# Designing a minibinder for a DUF192 domain-containing protein

This site on a DUF192 domain-containing protein poses a mixed chemical problem. It presents a β-strand with backbone groups available for hydrogen bonding, aromatic side chains that favor burial, and nearby charges that need water or a partner. A binder must accommodate all of them at once.

The target sequence: MLKTLLLLLAVSFATGCVYDNNIIITGNGAAVTLNNKTIFAKVADSPDEWQKGLMYRESLAENSGMLFVFPEEAERSFWMKNTKIPLDAIFVSANLTVVNVRTMEPCYEDPCRNYESDGLAKYVLEVNKGVAEKNGIATGSKITIGWPQ

The starting 66-residue minibinder: GGLFFPNPDKVVKKNRKEVKGFPGDKKALYKALDKVKKEKDLEKKNPLLFKFLAMFMKFKKELAAQ

In silico complex, binder last:
Amino acid sequence: MLKTLLLLLAVSFATGCVYDNNIIITGNGAAVTLNNKTIFAKVADSPDEWQKGLMYRESLAENSGMLFVFPEEAERSFWMKNTKIPLDAIFVSANLTVVNVRTMEPCYEDPCRNYESDGLAKYVLEVNKGVAEKNGIATGSKITIGWPQ
Amino acid sequence: GGLFFPNPDKVVKKNRKEVKGFPGDKKALYKALDKVKKEKDLEKKNPLLFKFLAMFMKFKKELAAQ
């Protein structure tokens, strides 16, 4: 019994490192790869979630983000109303090509600036300001999205 | 951030100054958006107005919710 418990703990301890090497995506999450960086993003796929976005959030972990998923490609306009943390918005076409990147600043009072896509985007990834540049993401970059099962 | 859903009153105010014939109020805007596909000659008669109305059709549901 004690030997069996130690083996389970040892396997769990060893597989804890395996979690770092294997992306487990459940519920409303997706893994977005920006060259050699993986962002664990919460998925926003409804109008209410699109509008709320990251409003009122006090912080966002360095490897975390929000992936906005729209039913079809369109020009997108984003803003930072009630958003307390500076963000990059990475606009992405249906073929997973970066359309453009906007660096966006907090906005607490109207009027808030709009940040536009330069073309048709099906996805928008919001991450902490500077993450796109740090990982070499610009217009024409390819990304990948690991969806939940 | 988040997706910006244009306020219909601001849409009218801004584009009425820039686009000749743009709807004068929110109610007129929604009527125009309903008709934009039915007006086969609109694109020929007023291409700028057509372009702007077609752009806002993508947000018609969201505009109506505001």
């Amino acid at each position: 019994m004690l030997k069996t418990l130690l083996l389970l703990l040892a396997v769990s301890f060893a597989t804890g490192c395996v979690y770092d090497n294997n992306i487990i995506i459940t519920g409303n999450g997706a893994a977005v790869t920006l060259n050699n960086k993986t962002i664990f993003a919460k998925v926003a796929d409804s109008p209410d979630e699109w509008q709320k976005g990251l409003m009122y959030r006090e912080s966002l972990a360095e490897n975390s983000g929000m992936l906005f998923v729209f039913p079809e490609e369109a020009e997108r306009s984003f803003w930072m109303k009630n958003t307390k943390i500076p963000l990059d918005a990475i606009f992405v076409s249906a073929n997973l090509t970066v359309v453009n990147v906007r660096t966006m600043e907090p906005c607490y009072e109207d009027p808030c600036r709009n940040y536009e896509s330069d073309g048709l985007a099906k996805y928008v990834l919001e991450v902490n300001k500077g993450v796109a540049e740090k990982n070499g993401i610009a217009t024409g970059s390819k990304i990948t999205i690991g969806w939940p099962q | 951030g988040g997706l910006f859903f244009p306020n219909p009153d601001k849409v009218v105010k801004k584009n009425r100054k820039e686009v000749k014939g743009f709807p004068g109020d929110k109610k007129a805007l929604y009527k125009a958006l309903d008709k934009v596909k039915k007006e086969k000659d609109l694109e020929k008669k007023n291409p700028l107005l057509f372009k702007f109305l077609a752009m806002f059709m993508k947000f018609k549901k969201e505009l109506a919710a505001q």

No affinity has been measured here: all structures and binding outcomes are predictions.

The starting binder makes contact through its N-terminal loop. The backbones of its Gly1, Gly2, Leu3 and Phe4 hydrogen-bond to those of target Leu54, Trp79, Trp50 and Ser77, respectively. Each variant is built on, and compared with, the best design so far.

## The N-terminal loop and the helices behind it

We begin with Gly2→Leu + Leu3→Ile. Binder Gly2 pairs with target Trp79, while Leu3 nestles against target Trp50, Phe70 and Phe78. The predicted effect on affinity is detrimental. The variant has no reliably modelled position on the target. Added bulk or β-branching may disturb the backbone pairing, but the two substitutions cannot be separated.

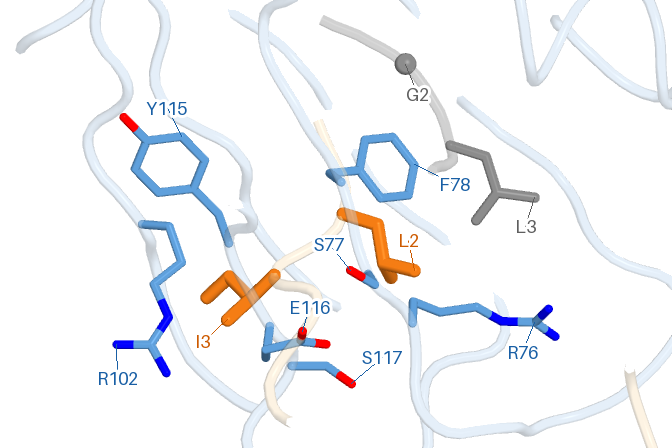
Gly2→Leu + Leu3→Ile overlaid on the earlier pose near target Arg76, Ser77 and Phe78, with old side chains gray, new ones orange and target residues blue. Here and below, any dashes link polar atoms that lie close in one sampled model; the text goes by what most predictions agree on, which may be fewer bonds.

Tyr30→Phe removes a hydroxyl from a residue in the binder's second helix that has no consistent target contact. This variant is predicted to bind worse. Its placement becomes uncertain, which the contacts do not explain.

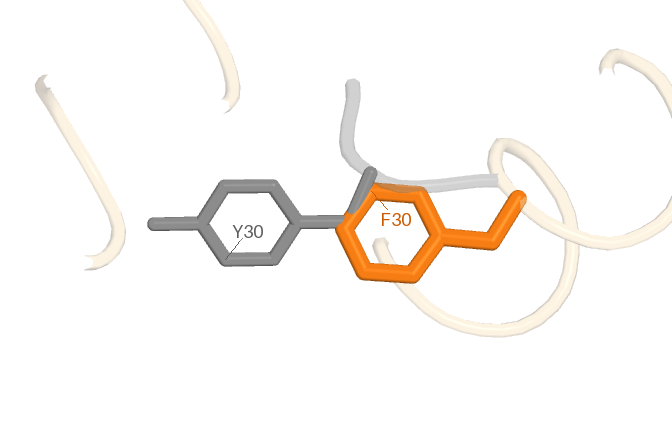
Tyr30→Phe overlaid on the earlier pose, with no target residue close enough to draw.

Phe5→Leu + Lys58→Ala alters binder Phe5, which rests on target Gln51, and Lys58, which has no regular partner. The short version: no predicted change in binding. Leu5 lets go of Gln51 and Ala58 only grazes it, suggesting that the Phe5 contact contributes little.

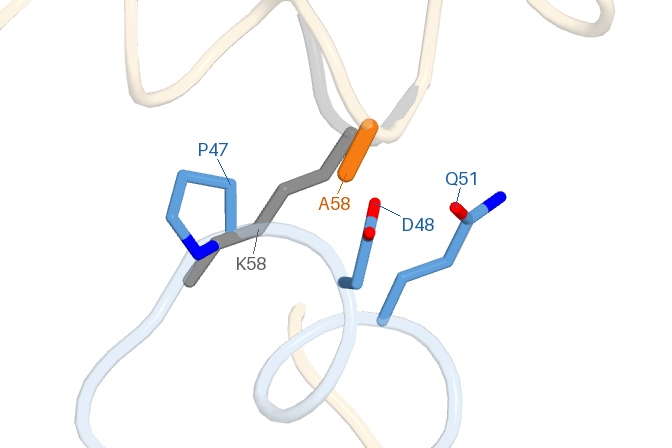
Lys58→Ala near target Pro47, Asp48 and Gln51, with the old binder overlaid on the new pose.

Gly1→Tyr puts a ring on the binder's first residue, whose backbone hydrogen-bonds to target Leu54, Thr83 and Glu126. The expected effect on affinity is unfavorable. No dependable binding arrangement emerges, perhaps because a large side chain hinders seating of the chain's tip.

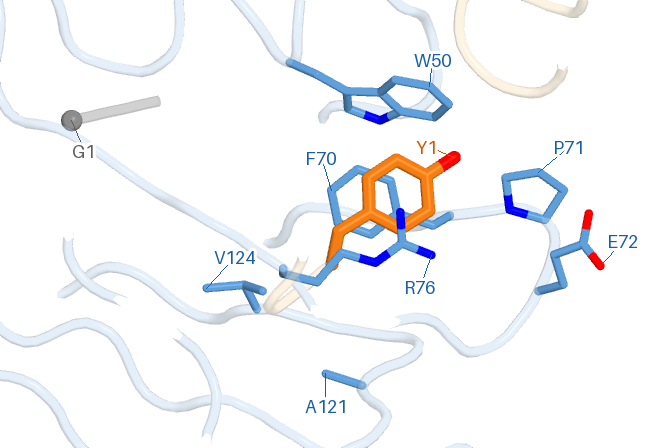
Gly1→Tyr overlaid on the earlier pose, with target Trp50, Phe70, Glu72 and Arg76 among the residues drawn.

Pro6→Lys replaces a binder loop residue with no lasting hold on the target. The modelled interface binds far better, and this becomes the best design so far. Lys6 lies along target Ser77 and Asn114 and forms a salt bridge with Glu116.

The whole binder also shifts. Its Lys14 now pairs with target Glu72, and its Glu43 leans on Trp79 and pairs with Lys81. Binder Gly1 gives up its bond to Thr83, and Phe4 its packing against Ser77. The gain plausibly reflects both the new charge pairs and release from proline's backbone constraint.

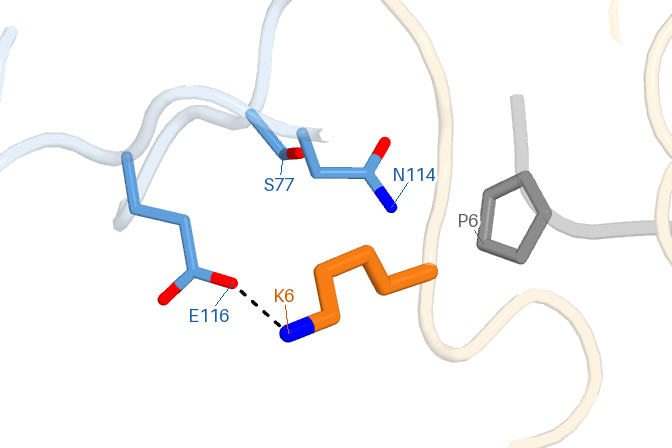
Pro6→Lys with target Ser77, Asn114 and Glu116.

## The third helix and the tip of the loop

Two prolines need distinguishing here, because each chain has one at position 47. Ala54→Ser adds a hydroxyl to a residue in the binder's third helix that touches the target's Pro47. In short, predicted binding is much worse. The complex can no longer be modelled with confidence. Serine favors helices less than alanine does and may fit poorly beside the proline ring, though the size of the loss is hard to explain.

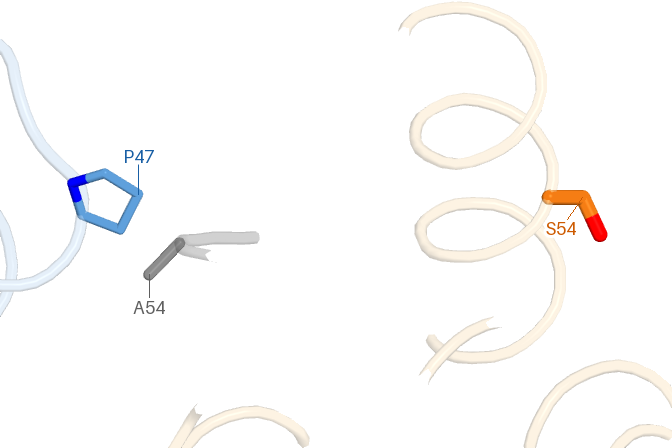
Ala54→Ser overlaid on the earlier pose beside target Pro47.

Gly1→Leu + Phe4→Tyr changes binder Gly1, bonded to target Leu54 and Glu126, and Phe4, which lies against Trp79 and Asn114. The predicted effect on affinity is strongly detrimental. Tyr4 keeps the old contacts. Leu1 reaches target Phe78, Met80, Met104 and Glu126, and its backbone bond to Glu126 gives way to one with Thr83. Crowding at the tip would fit the earlier Gly1→Tyr result, but Tyr4 may share responsibility. More contact does not guarantee a better design.

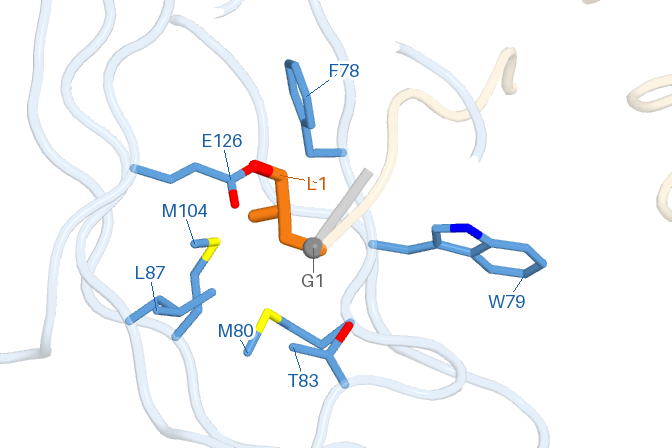
Gly1→Leu among target Phe78, Met80, Thr83, Met104 and Glu126.

Phe50→Met + Met57→His changes two residues on the binder's third helix. Both touch target Pro47 and Trp50, and Phe50 also meets Gln51. This variant is expected to bind far worse. Met50 retains only Gln51, and His57 only Pro47. Binder Glu43 trades its Lys81 salt bridge for contacts with target Pro111 and Cys112, while Lys6 leaves Asn114 and Ala54 leaves Pro47. Lost packing on Trp50 may let the helix slip, although neither substitution is tested alone here.

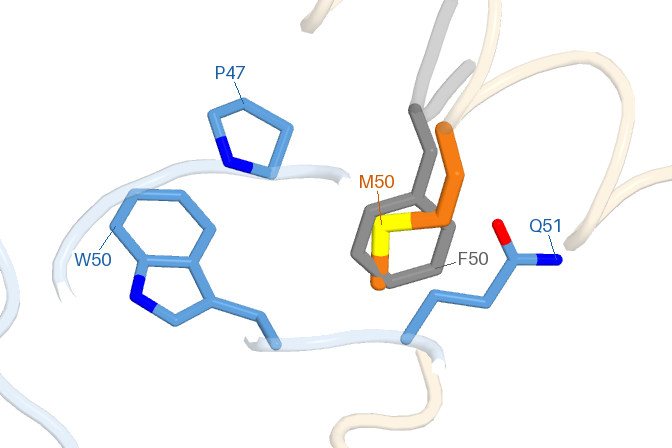
Phe50→Met with target Pro47, Trp50 and Gln51.

Leu3→Phe enlarges the binder side chain now surrounded by target Trp50, Phe70, Arg76 and Phe78. The predicted result is much weaker binding. Phe3 keeps those neighbors, but binder Lys6 loses Ser77, and Glu43 loses both Trp79 and its Lys81 salt bridge. The rigid ring probably fits only by displacing the binder, so the cost appears elsewhere.

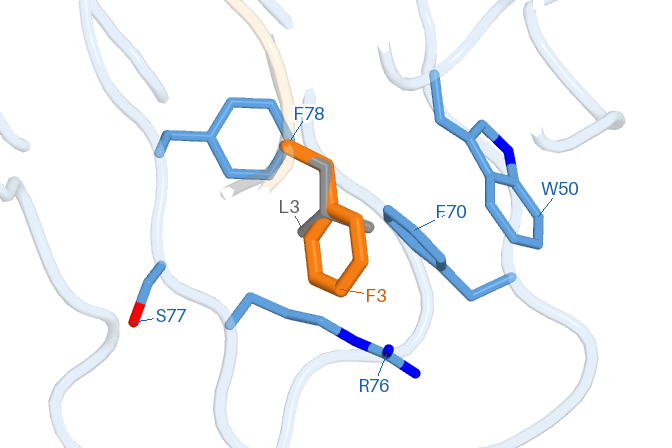
Leu3→Phe among target Trp50, Phe70, Arg76, Ser77 and Phe78.

## The helices and their polar neighbors

Tyr30→Phe returns, now in the binder carrying Lys6, where Tyr30 still has no stable target contact. No effect on affinity is expected. Phe30 likewise stays off the interface. The earlier loss may have reflected a more fragile starting complex, a reminder that a substitution's effect depends on its background.

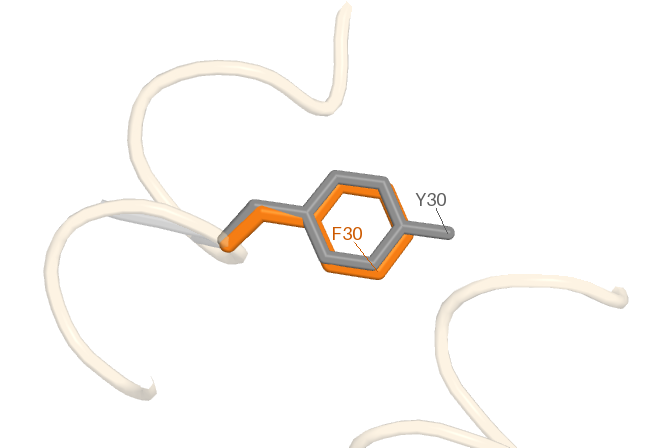
Tyr30→Phe, with no target residue near enough to appear.

Phe50→His puts a smaller, polar ring where the binder covers target Pro47, Trp50 and Gln51. The modelled interface binds worse. His50 still touches Trp50 and Gln51, but exchanges packing on Pro47 for a hydrogen bond to its backbone. Together with the Met50 variant, this suggests that the patch prefers a broad nonpolar ring.

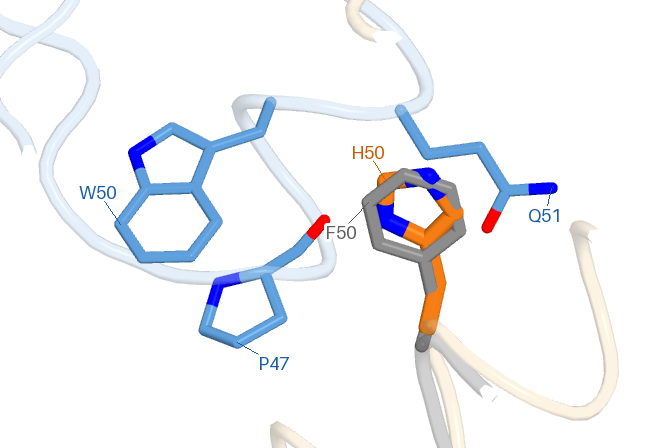
Phe50→His beside target Pro47, Trp50 and Gln51.

Lys35→Glu + Pro47→Asn changes binder Lys35, which has no steady partner, and the binder's own Pro47, which only brushes target Gln51. Binding is expected to be better, and both substitutions enter the best design so far. Asn47 hydrogen-bonds to Gln51, while Glu35 stays clear of the target. Binder Glu43 adds packing against Lys81, and Phe4 loses Asn114. The new hydrogen bond is an attractive explanation, but this pair does not isolate it.

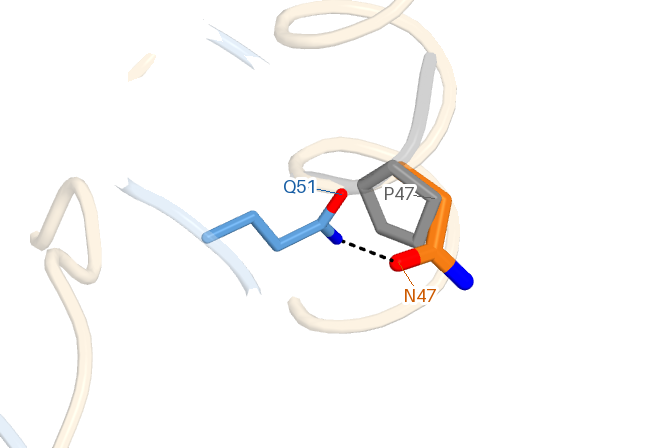
Binder Pro47→Asn with target Gln51.

## Around target Trp50, Pro47 and Gln51

Leu3→Trp + Ala54→Tyr enlarges binder Leu3, in the aromatic pocket by target Trp50, and Ala54, against target Pro47. The computed effect on affinity is severely detrimental. Trp3 keeps the pocket contacts and Tyr54 reaches Trp50. New hydrogen bonds link binder Phe4, Glu43 and Asn47 to target Asn114, Gln51 and Asp48, respectively, yet the Lys6 and Lys14 salt bridges both break. As with Phe3, extra bulk may displace the binder, though either ring could contribute.

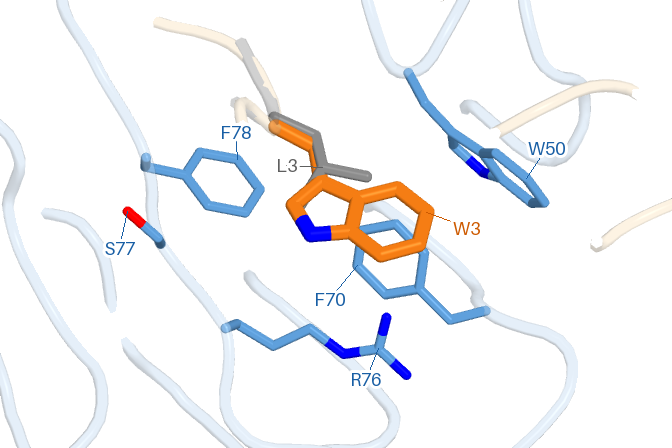
Leu3→Trp among target Trp50, Phe70, Arg76, Ser77 and Phe78.

Ala54→Lys places a long, charged side chain at the same binder contact with target Pro47. The variant is predicted to bind no differently, so Ala54 stays. Lys54 keeps Pro47 and forms a salt bridge with target Asp48, while binder Leu3 loses Arg76. An exposed salt bridge may barely repay the water it displaces. Unlike serine, lysine suits a helix and offers a nonpolar stem, which could explain why it is tolerated.

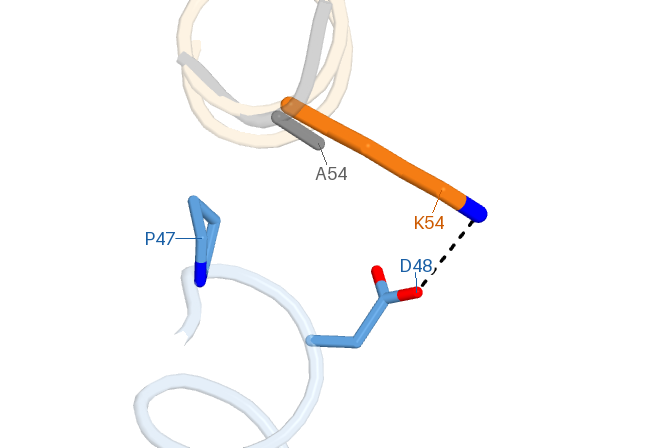
Ala54→Lys with target Pro47 and Asp48.

Glu35→Lys + Asn47→Asp restores lysine at a binder position away from the interface and adds charge to the partner of target Gln51. In brief, computed binding is unchanged. Asp47 preserves the hydrogen bond, Lys35 finds no partner, and binder Leu3 loses Arg76. Since reversing position 35 carries no evident cost here, the earlier gain more probably came from position 47.

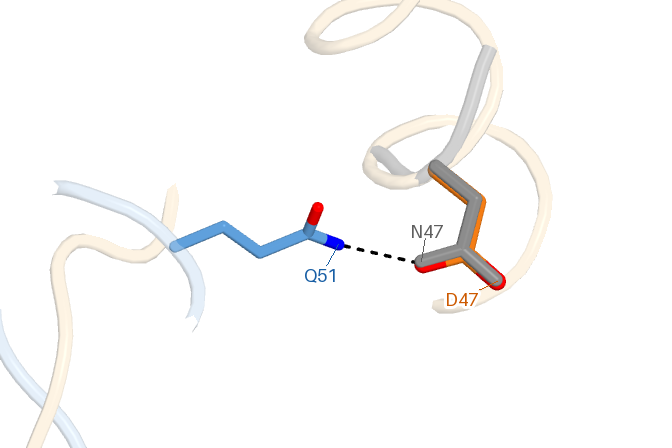
Binder Asn47→Asp beside target Gln51.

## Around target Trp79

Phe4→Trp expands the binder ring lying on target Trp79, at a residue whose backbone pairs with Ser77. The predicted effect on affinity is negligible. Trp4 preserves both interactions, reaches Phe78 and hydrogen-bonds to Asn114. This position appears to have room for a larger ring without rewarding it.

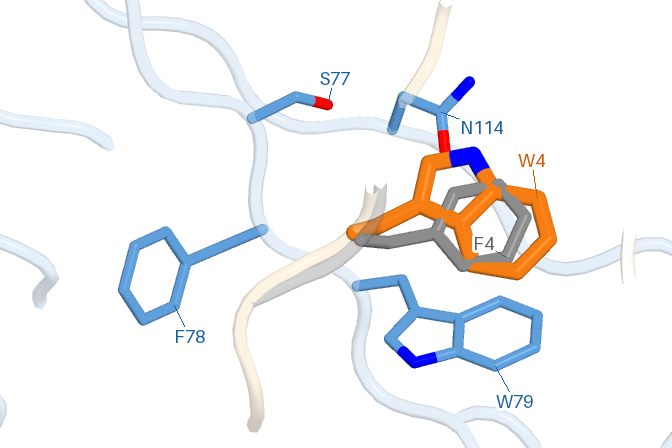
Phe4→Trp with target Ser77, Phe78, Trp79 and Asn114.

Glu43→Trp replaces a binder acid that rests against target Trp79 and forms a salt bridge with Lys81, although it also sits near the like-charged Asp110. The interface is expected to bind worse. Trp43 touches both Trp79 and Lys81 but cannot make the salt bridge. That attraction apparently outweighs any benefit from escaping Asp110.

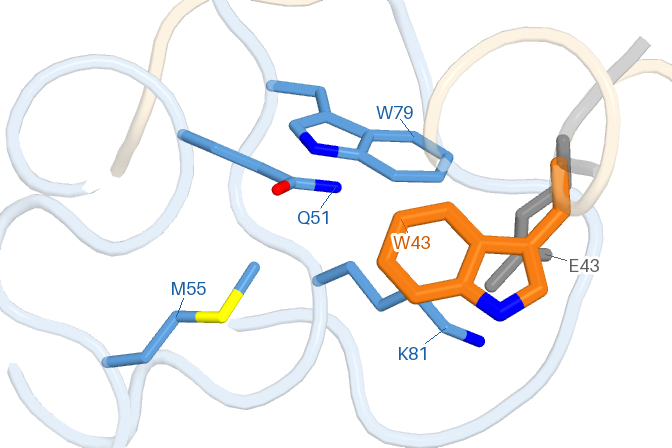
Glu43→Trp near target Gln51, Met55, Trp79 and Lys81.

## The third helix and the binder's outer surface

Met57→Ala shortens a binder side chain that touches target Pro47. The short version: no expected change in binding. Ala57 falls out of contact, binder Ala54 also leaves Pro47, and Leu3 loses Arg76, while Phe4 regains Asn114. Met57 seems dispensable, which points toward Met50 in the earlier paired loss, although histidine at 57 could carry its own penalty.

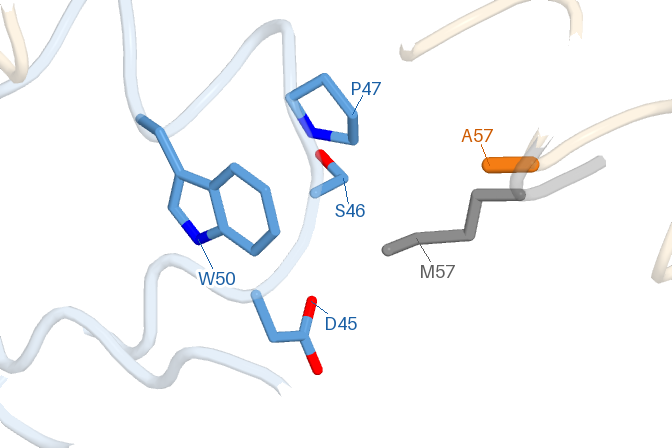
Met57→Ala near target Asp45, Ser46, Pro47 and Trp50.

Asn15→Val + Asn47→Asp combines a first-helix binder position lacking a regular target contact with the partner of target Gln51. No effect on affinity is predicted. Val15 remains off the interface and Asp47 again keeps the hydrogen bond, consistent with either an amide or a carboxylate serving there.

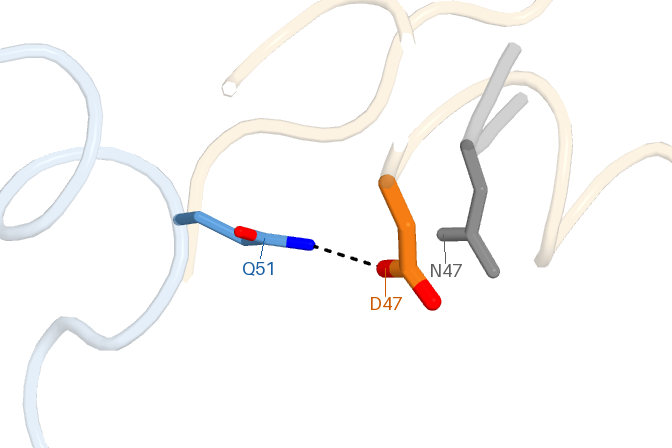
Binder Asn47→Asp with target Gln51.

## What this target wants from a binder

The best design overall carries Pro6→Lys + Lys35→Glu + Pro47→Asn. It has a confidently modelled interface and is predicted to bind far better than the starting binder.

Its sequence: GGLFFKNPDKVVKKNRKEVKGFPGDKKALYKALDEVKKEKDLEKKNNLLFKFLAMFMKFKKELAAQ

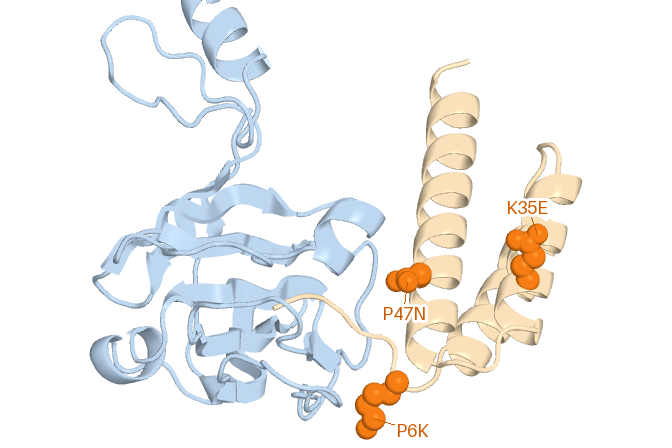
The final complex, with the target pale blue, the binder pale orange and side chains that differ from the start shown as orange spheres.

The predictions favor an N-terminal loop that pairs its backbone with the target. Keep binder Gly1 and Gly2, since every variant enlarging either fares worse, and keep Leu3 in the pocket of target Trp50, Phe70 and Phe78. Position 4 accepts phenylalanine or tryptophan against target Trp79.

Around that loop, they favor complementary charges: binder Lys6 with target Glu116, Glu43 with Lys81 and, though never varied, Lys14 with Glu72. On the third helix, they favor Phe50 over target Pro47 and Trp50, asparagine or aspartate at 47 for target Gln51, and alanine or lysine at 54. Binder positions 15, 35 and 57 appear more forgiving.

The modelled results argue against aromatic rings at binder position 3, proline at 6, serine at 54, and giving up the acid at 43 or the nonpolar ring at 50. Here an added contact is expected to help only if the loop stays seated and the surrounding salt bridges survive.